# Side-chain swaps in a nanobody against ribonuclease P protein

A helical surface where lysines lie among leucines and small residues poses a chemical problem. Each lysine offers both a charged tip and a hydrocarbon stem, so a binder can meet it with either an acid or a nonpolar group. The protein component of ribonuclease P from Croceibacter atlanticus presents such a site.

Target sequence: MDQSFPNTEHLKGKTLINELFLNGKSVTAYPLRMYYIPLKDNDVKGFKVGVSVPKRNFKLAVHRNRIKRLLRESFRKNKYLVYNGTTQHFALLIVYIGKETPEYEFVETKFKKLVGAFLKAVS

Starting nanobody: QVQLQESGGGLVQAGGSLRLSCAASGSPVSKNDMTWYRQAPGKQREWVATMWSDGDTFYASSVEGRFTLSRDNAKNTVYLQMNSLKPEDTAVYYCNLYKDGRQYWGQGTQVTVSS

Modelled complex:
Amino acid sequence: MDQSFPNTEHLKGKTLINELFLNGKSVTAYPLRMYYIPLKDNDVKGFKVGVSVPKRNFKLAVHRNRIKRLLRESFRKNKYLVYNGTTQHFALLIVYIGKETPEYEFVETKFKKLVGAFLKAVS
Amino acid sequence: QVQLQESGGGLVQAGGSLRLSCAASGSPVSKNDMTWYRQAPGKQREWVATMWSDGDTFYASSVEGRFTLSRDNAKNTVYLQMNSLKPEDTAVYYCNLYKDGRQYWGQGTQVTVSS
């Protein structure tokens, strides 16, 4: 199975990110929240996935970047749970809304719960 | 090596019940994420329900309240209790074990719900 997270799957562009925050739906498995919006077909191949860590909760970039790496790793290792669970493609933004620096195993556990909530919401 | 065998499918009238089993070998169901998918003729495979390794369960909205996951760790088996079956539940049901970025699939069991 491919566990890569290639550039073509990355959520990019301020317009799509703004659309997610303004009009997207969300699911939560604290300390993770995921915003999602369906992608139109044909010109977009597959999911577009991004991660975010708010500056207000973590003032140092080194801490935010560490948490972002944990989120990306969780997605990369478990993306088949997302992709196999729906026939639609989505833009996803995974946000760390906690205030404490987490360990990987905790993040991965909560990411799986977040996926469960997402799959239920879009089924 | 990990192997999965589904059983318990069959023909049942609408409103009836079936219990599907997924017997696993080569890895414990208690340490892996176990998922049921289904595929009706001419349709794409769809997610039905998942039991995470910690025992927490999630269900598709179309089956929530009617289907229940459980497991027997001593028999290394996951069950899908399907109640109040509808014709739209007709499909081949597949068990999936997800471990360390690899998916393992059973051969599927046919469920047919007549009106």

All structures and outcomes here come from computational prediction, not from laboratory measurement. Residues are numbered sequentially along each chain, without an antibody numbering scheme.

In the starting model, the nanobody's CDR1 and CDR2 loops face the target helix bearing K112 and K113, while CDR3 lies by target Y80. Framework residues extend the interface to target N84, T87 and the C-terminal end. Each mutant is made from and compared with the incumbent, the best design so far, which at first is the starting nanobody.

1. D33->P, in CDR1, scores about level with the incumbent. The aspartate forms a salt bridge with target K112, whereas proline rests against target L81, and binder W52 picks up contact with target V115. Nonpolar contact may make up for the lost charge pair. The swap is not kept.

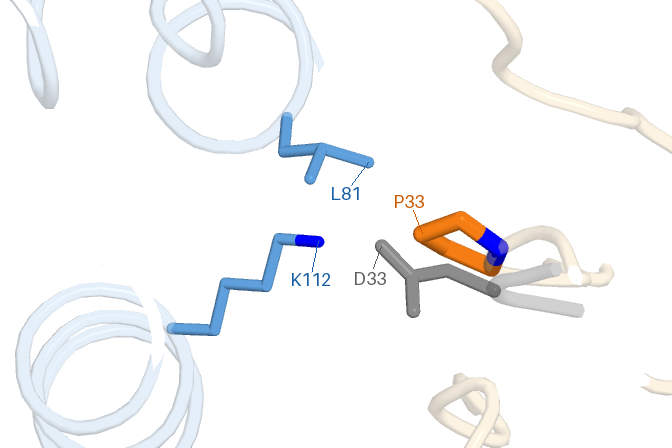
D33->P beside target L81 and K112, with the old side chain in gray, the new one in orange and target residues in blue. Each close-up shows one of several predicted models, with close polar atoms joined by dashes; the text goes by what most predictions agree on, which may be fewer bonds.

2. Y98->K, in CDR3, is a poorer predicted binder and is dropped. Tyrosine lies against target Y80 and hydrogen-bonds to the backbone of target K77. The mutant cannot be placed reliably, so its contacts are unknown, but repulsion from this lysine-rich surface is a plausible cause.

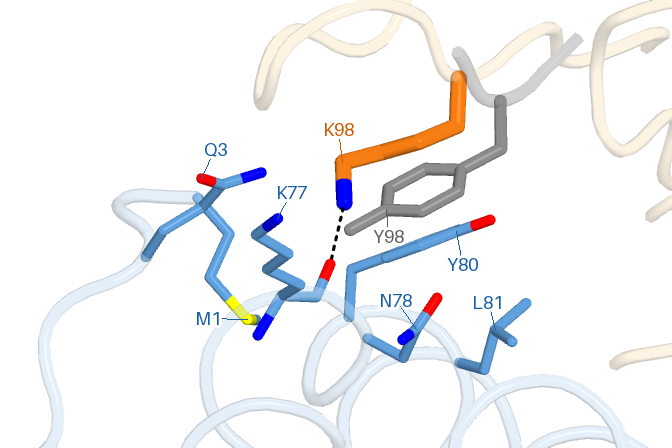
Y98->K with target M1, Q3, K77, N78, Y80 and L81.

3. K31->R, in CDR1, is neither favored nor disfavored by the calculation. Neither side chain makes lasting contact with the target, and the charge is the same, so the interface has little reason to respond. The incumbent stays.

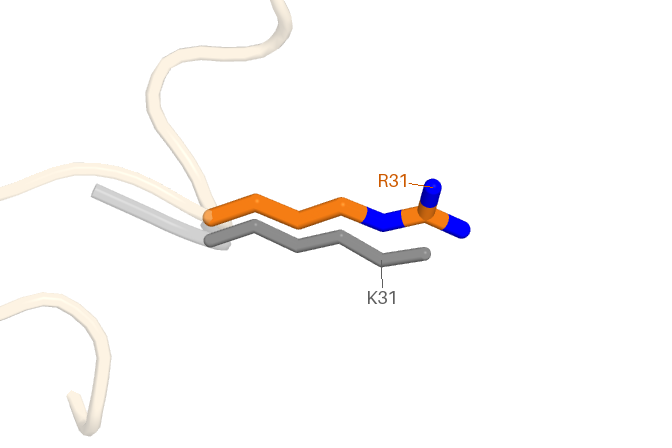
K31->R, with no target residue near enough to draw.

4. D56->G, in CDR2, leaves predicted binding about unchanged and is not adopted. Removing the side chain removes a salt bridge to target K113, with no steady contact in its place. That bridge appears dispensable, perhaps because binder D54 also pairs with the same lysine.

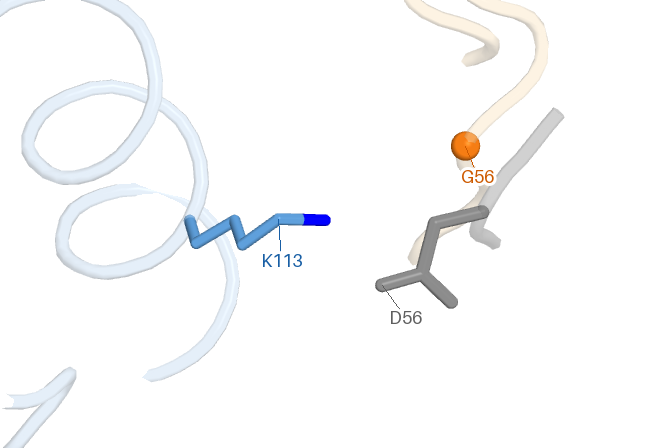
D56->G next to target K113.

5. F58->L, in CDR2, scores on a par with the incumbent. Phenylalanine covers target K113, G116 and A117, while leucine touches target G116 and K120, and a hydrogen bond from binder S61 to target S123 is lost. A smaller hydrophobic group seems adequate on this stretch of helix, but F58 stays.

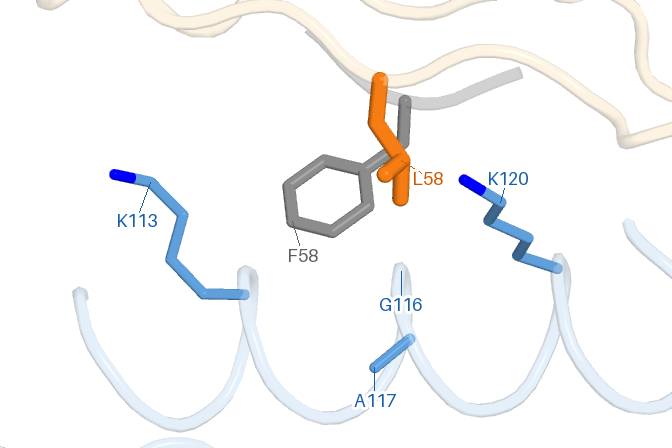
F58->L with target K113, G116, A117 and K120.

6. Y98->Q is about as good a predicted binder as the incumbent, which remains in place. Glutamine preserves the hydrogen bond to the target K77 backbone and the contact with target Y80, to which it also hydrogen-bonds. The aromatic ring thus looks optional, which points to charge as the trouble with lysine in mutant 2.

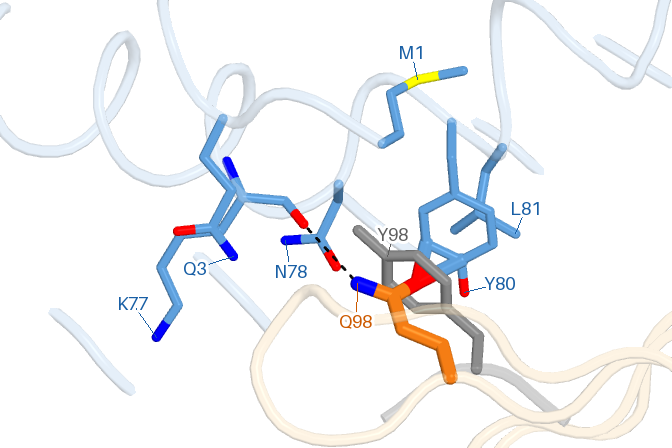
Y98->Q among target M1, Q3, K77, N78, Y80 and L81.

7. D56->L makes little difference to the predicted stability of the complex and is set aside. Leucine leans on target K113 where aspartate forms a salt bridge. With an acid, a hydrophobic group and glycine all faring alike, this position appears to contribute little.

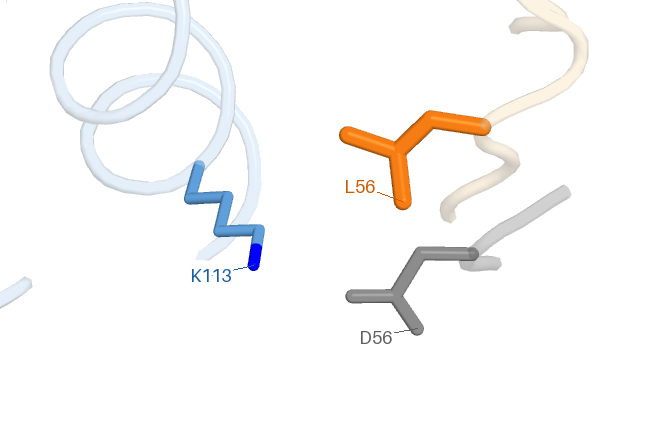
D56->L alongside target K113.

8. W52->E, in CDR2, is predicted to destabilize the complex greatly and is rejected. Tryptophan sits against target L81, K112 and K113, while the mutant yields no trustworthy binding arrangement. An acid might seem a natural partner for these lysines, but the position probably faces their hydrocarbon stems, where a carboxylate would be costly to strip of water.

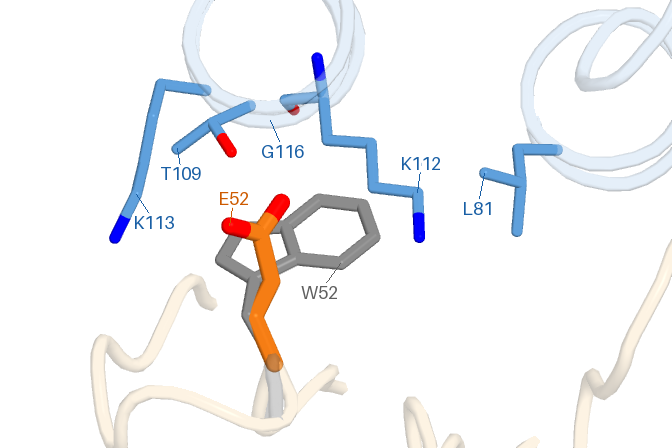
W52->E laid onto the incumbent's pose, with target L81, T109, K112, K113 and G116.

9. D100->Q, in CDR3, scores much the same as the incumbent and is not retained. Neither residue engages the target steadily. Even against a basic protein, a negative charge away from the contact surface seems to matter little.

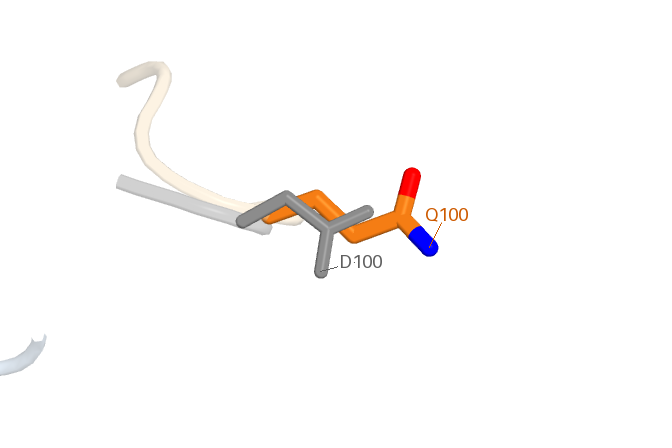
D100->Q, with no target residue within drawing range.

10. F58->W is strongly disfavored by the calculation and is discarded. Phenylalanine fits against target K113, G116 and A117, but no dependable complex emerges with tryptophan. Since leucine is tolerated, size is the likely problem: target glycine and alanine let the binder approach the helix closely, which may leave no room for a double ring.

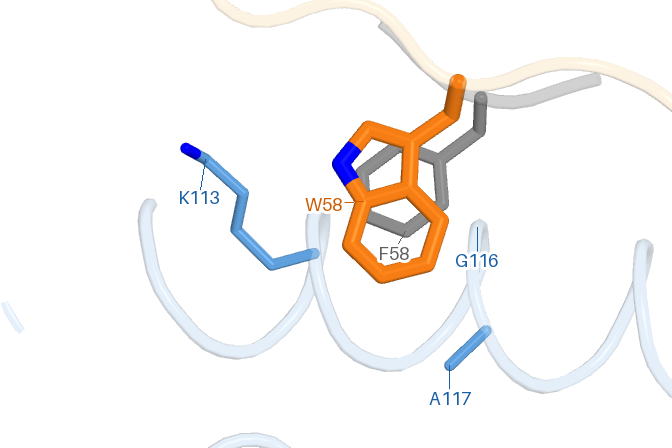
F58->W with target K113, G116 and A117.

11. W52->D scores far below the incumbent and is dropped. It removes the ring that covers target L81, K112 and K113, and the mutant's placement is uncertain. Aspartate and glutamate differ in reach yet fare alike, suggesting that the acidic group itself is unwelcome here.

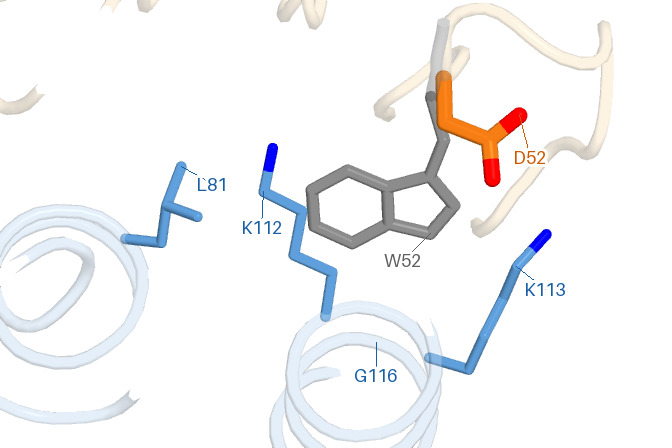
W52->D overlaid on the incumbent's pose, with target L81, K112, K113 and G116.

12. Q103->Y, in CDR3, is predicted to destabilize the complex, so Q103 stays. Glutamine touches target M1 and Y80 and hydrogen-bonds to target N84. The mutant's model is too uncertain to show new contacts, though a rigid ring may be unable to reproduce the fit of the slim, flexible amide.

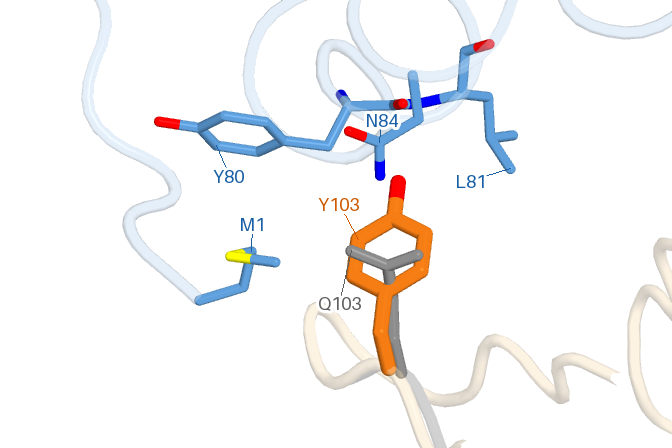
Q103->Y near target M1, Y80, L81 and N84.

13. W52->L is a far better predicted binder and becomes the incumbent. Leucine still lies against target K112 and K113 but gives up tryptophan's contact with target L81, so the contacts alone do not explain the gain. Taken with the acidic swaps, the result suggests that this spot suits a nonpolar side chain, and that a compact one settles against the lysine stems more easily.

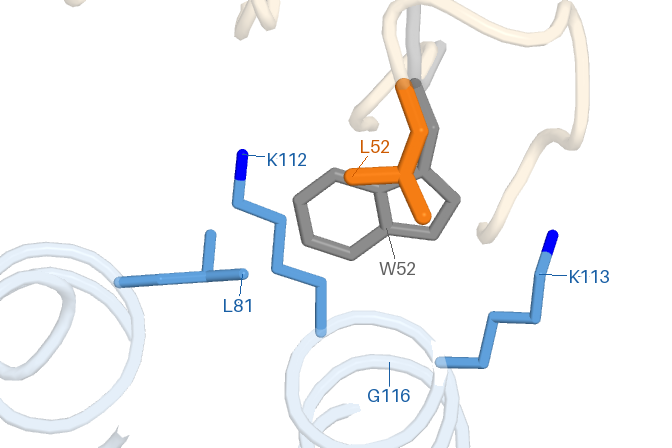
W52->L with target L81, K112, K113 and G116.

14. D33->P, now alongside L52, is predicted to stabilize the complex, and W52->L + D33->P becomes the incumbent. In this background, aspartate hydrogen-bonds to target Y80 and meets target K112 through both packing and a salt bridge. Proline trades the polar bonds for a nonpolar fit against target L81 and K112. Elsewhere, binder F58 gains contact with target A117, and binder Y98 with target K77 and N78. Binder Y98 also loses a hydrogen bond to target Q3, and binder E64 its packing with target K120. The same swap is neutral in mutant 1, so its value seems to depend on context: proline may usefully cover target L81 once the tryptophan no longer does.

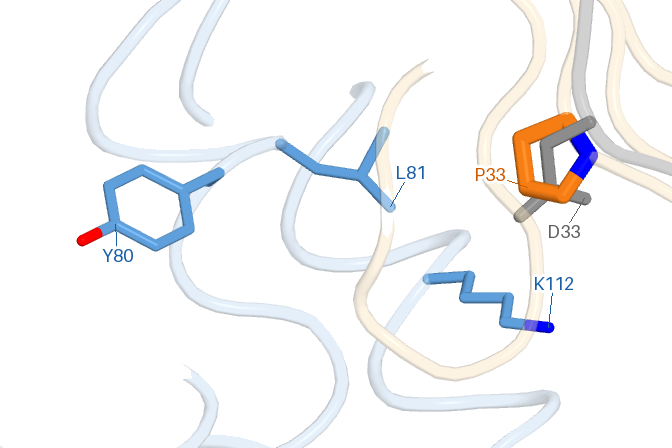
D33->P with target Y80, L81 and K112.

15. Y98->R is a much poorer predicted binder than the incumbent and is rejected. Tyrosine now nestles among target K77, N78, Y80 and L81, hydrogen-bonding to the backbone of K77 and Y80. Arginine gives no reliable pose. Its outcome echoes that of lysine and strengthens the inference that positive charge is unsuitable near target K77 and K79.

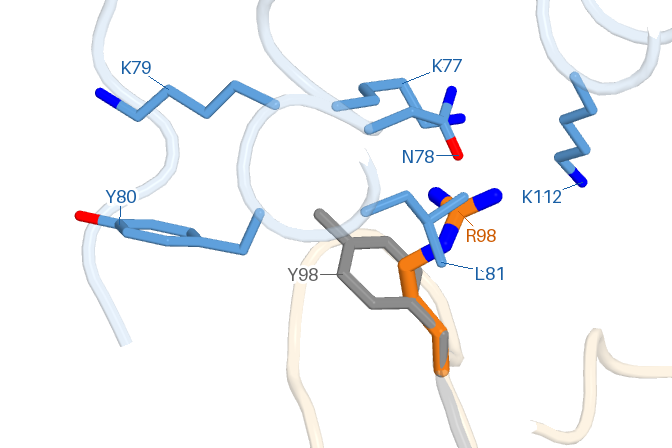
Y98->R laid onto the incumbent's pose, with target K77, N78, K79, Y80, L81 and K112.

16. G101->S, in CDR3, scores about even with the incumbent and is not kept. Glycine only grazes target M1, Q3 and K77, whereas serine sits against Q3 and K77 and hydrogen-bonds to the latter's backbone. Meanwhile, binder S61 loses a hydrogen bond to target S123, and binder Q103 loses contact with target Y80. The gains and losses may cancel.

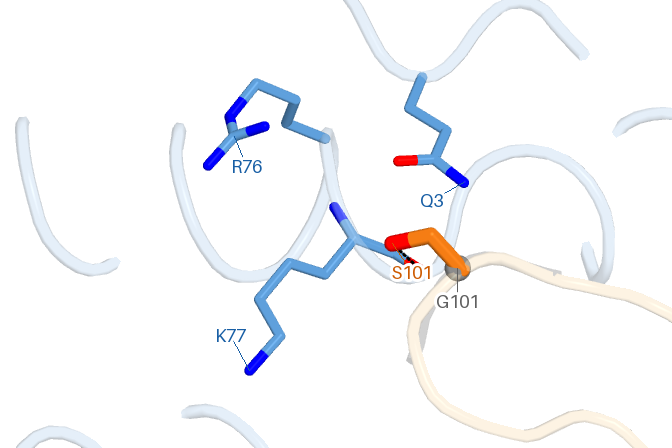
G101->S beside target Q3, R76 and K77.

17. Y98->M is predicted neither to stabilize nor to destabilize the complex appreciably, and the incumbent stands. Methionine keeps contact with target Y80 and L81 but lacks tyrosine's hydrogen bonds and its packing with target K77 and N78. Binder G101 forms a backbone-to-backbone hydrogen bond with target K77, which may compensate. Binder P33 loses touch with target L81, and binder S61 drops a hydrogen bond to target S123, at no evident net cost.

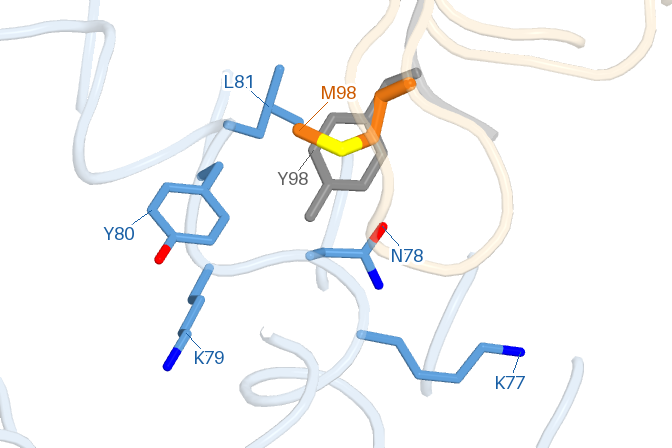
Y98->M with target K77, N78, K79, Y80 and L81.

18. Y98->S scores close to the incumbent and is not adopted. Of tyrosine's partners, serine reaches only target L81. Again binder G101 bonds to the target K77 backbone, and binder S61 loses a hydrogen bond to target S123. That so small a residue suffices suggests that tyrosine's extensive contacts overstate its importance.

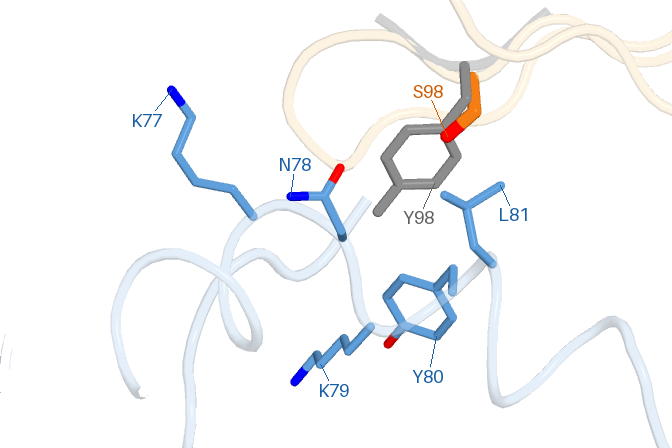
Y98->S with target K77, N78, K79, Y80 and L81.

The best design overall is W52->L + D33->P. It is a far better predicted binder than the starting nanobody, and its interface is modelled with confidence.

Final nanobody: QVQLQESGGGLVQAGGSLRLSCAASGSPVSKNPMTWYRQAPGKQREWVATMLSDGDTFYASSVEGRFTLSRDNAKNTVYLQMNSLKPEDTAVYYCNLYKDGRQYWGQGTQVTVSS

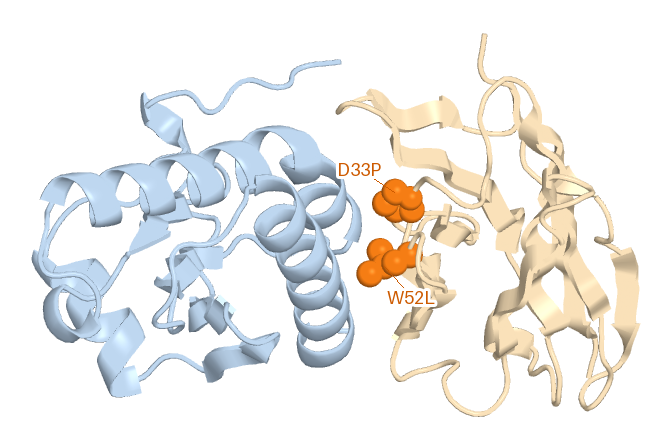
The whole final complex, with the target in pale blue, the binder in pale orange and the side chains from W52->L + D33->P as orange spheres.

Against this target, the predictions favor compact nonpolar side chains around target L81, K112 and K113. Binder position 52 gives the largest gain with leucine, and proline at 33 helps once that leucine is present. Binder position 58 suits phenylalanine or leucine against target G116. In CDR3, position 98 accepts uncharged residues of quite different sizes, and glutamine is preferred to tyrosine at 103.

Binder positions 31, 56, 100 and 101 are indifferent to the swaps tried. Binder D54 and framework residues Y37, Q44, W47, S61 and E64 also contact the target in the final model, but their preferences are untested. The calculation argues for avoiding acids at binder position 52, tryptophan at 58 and positive charge at 98. Although the site is rich in lysine, its predicted gains come from nonpolar swaps, with no added salt bridge.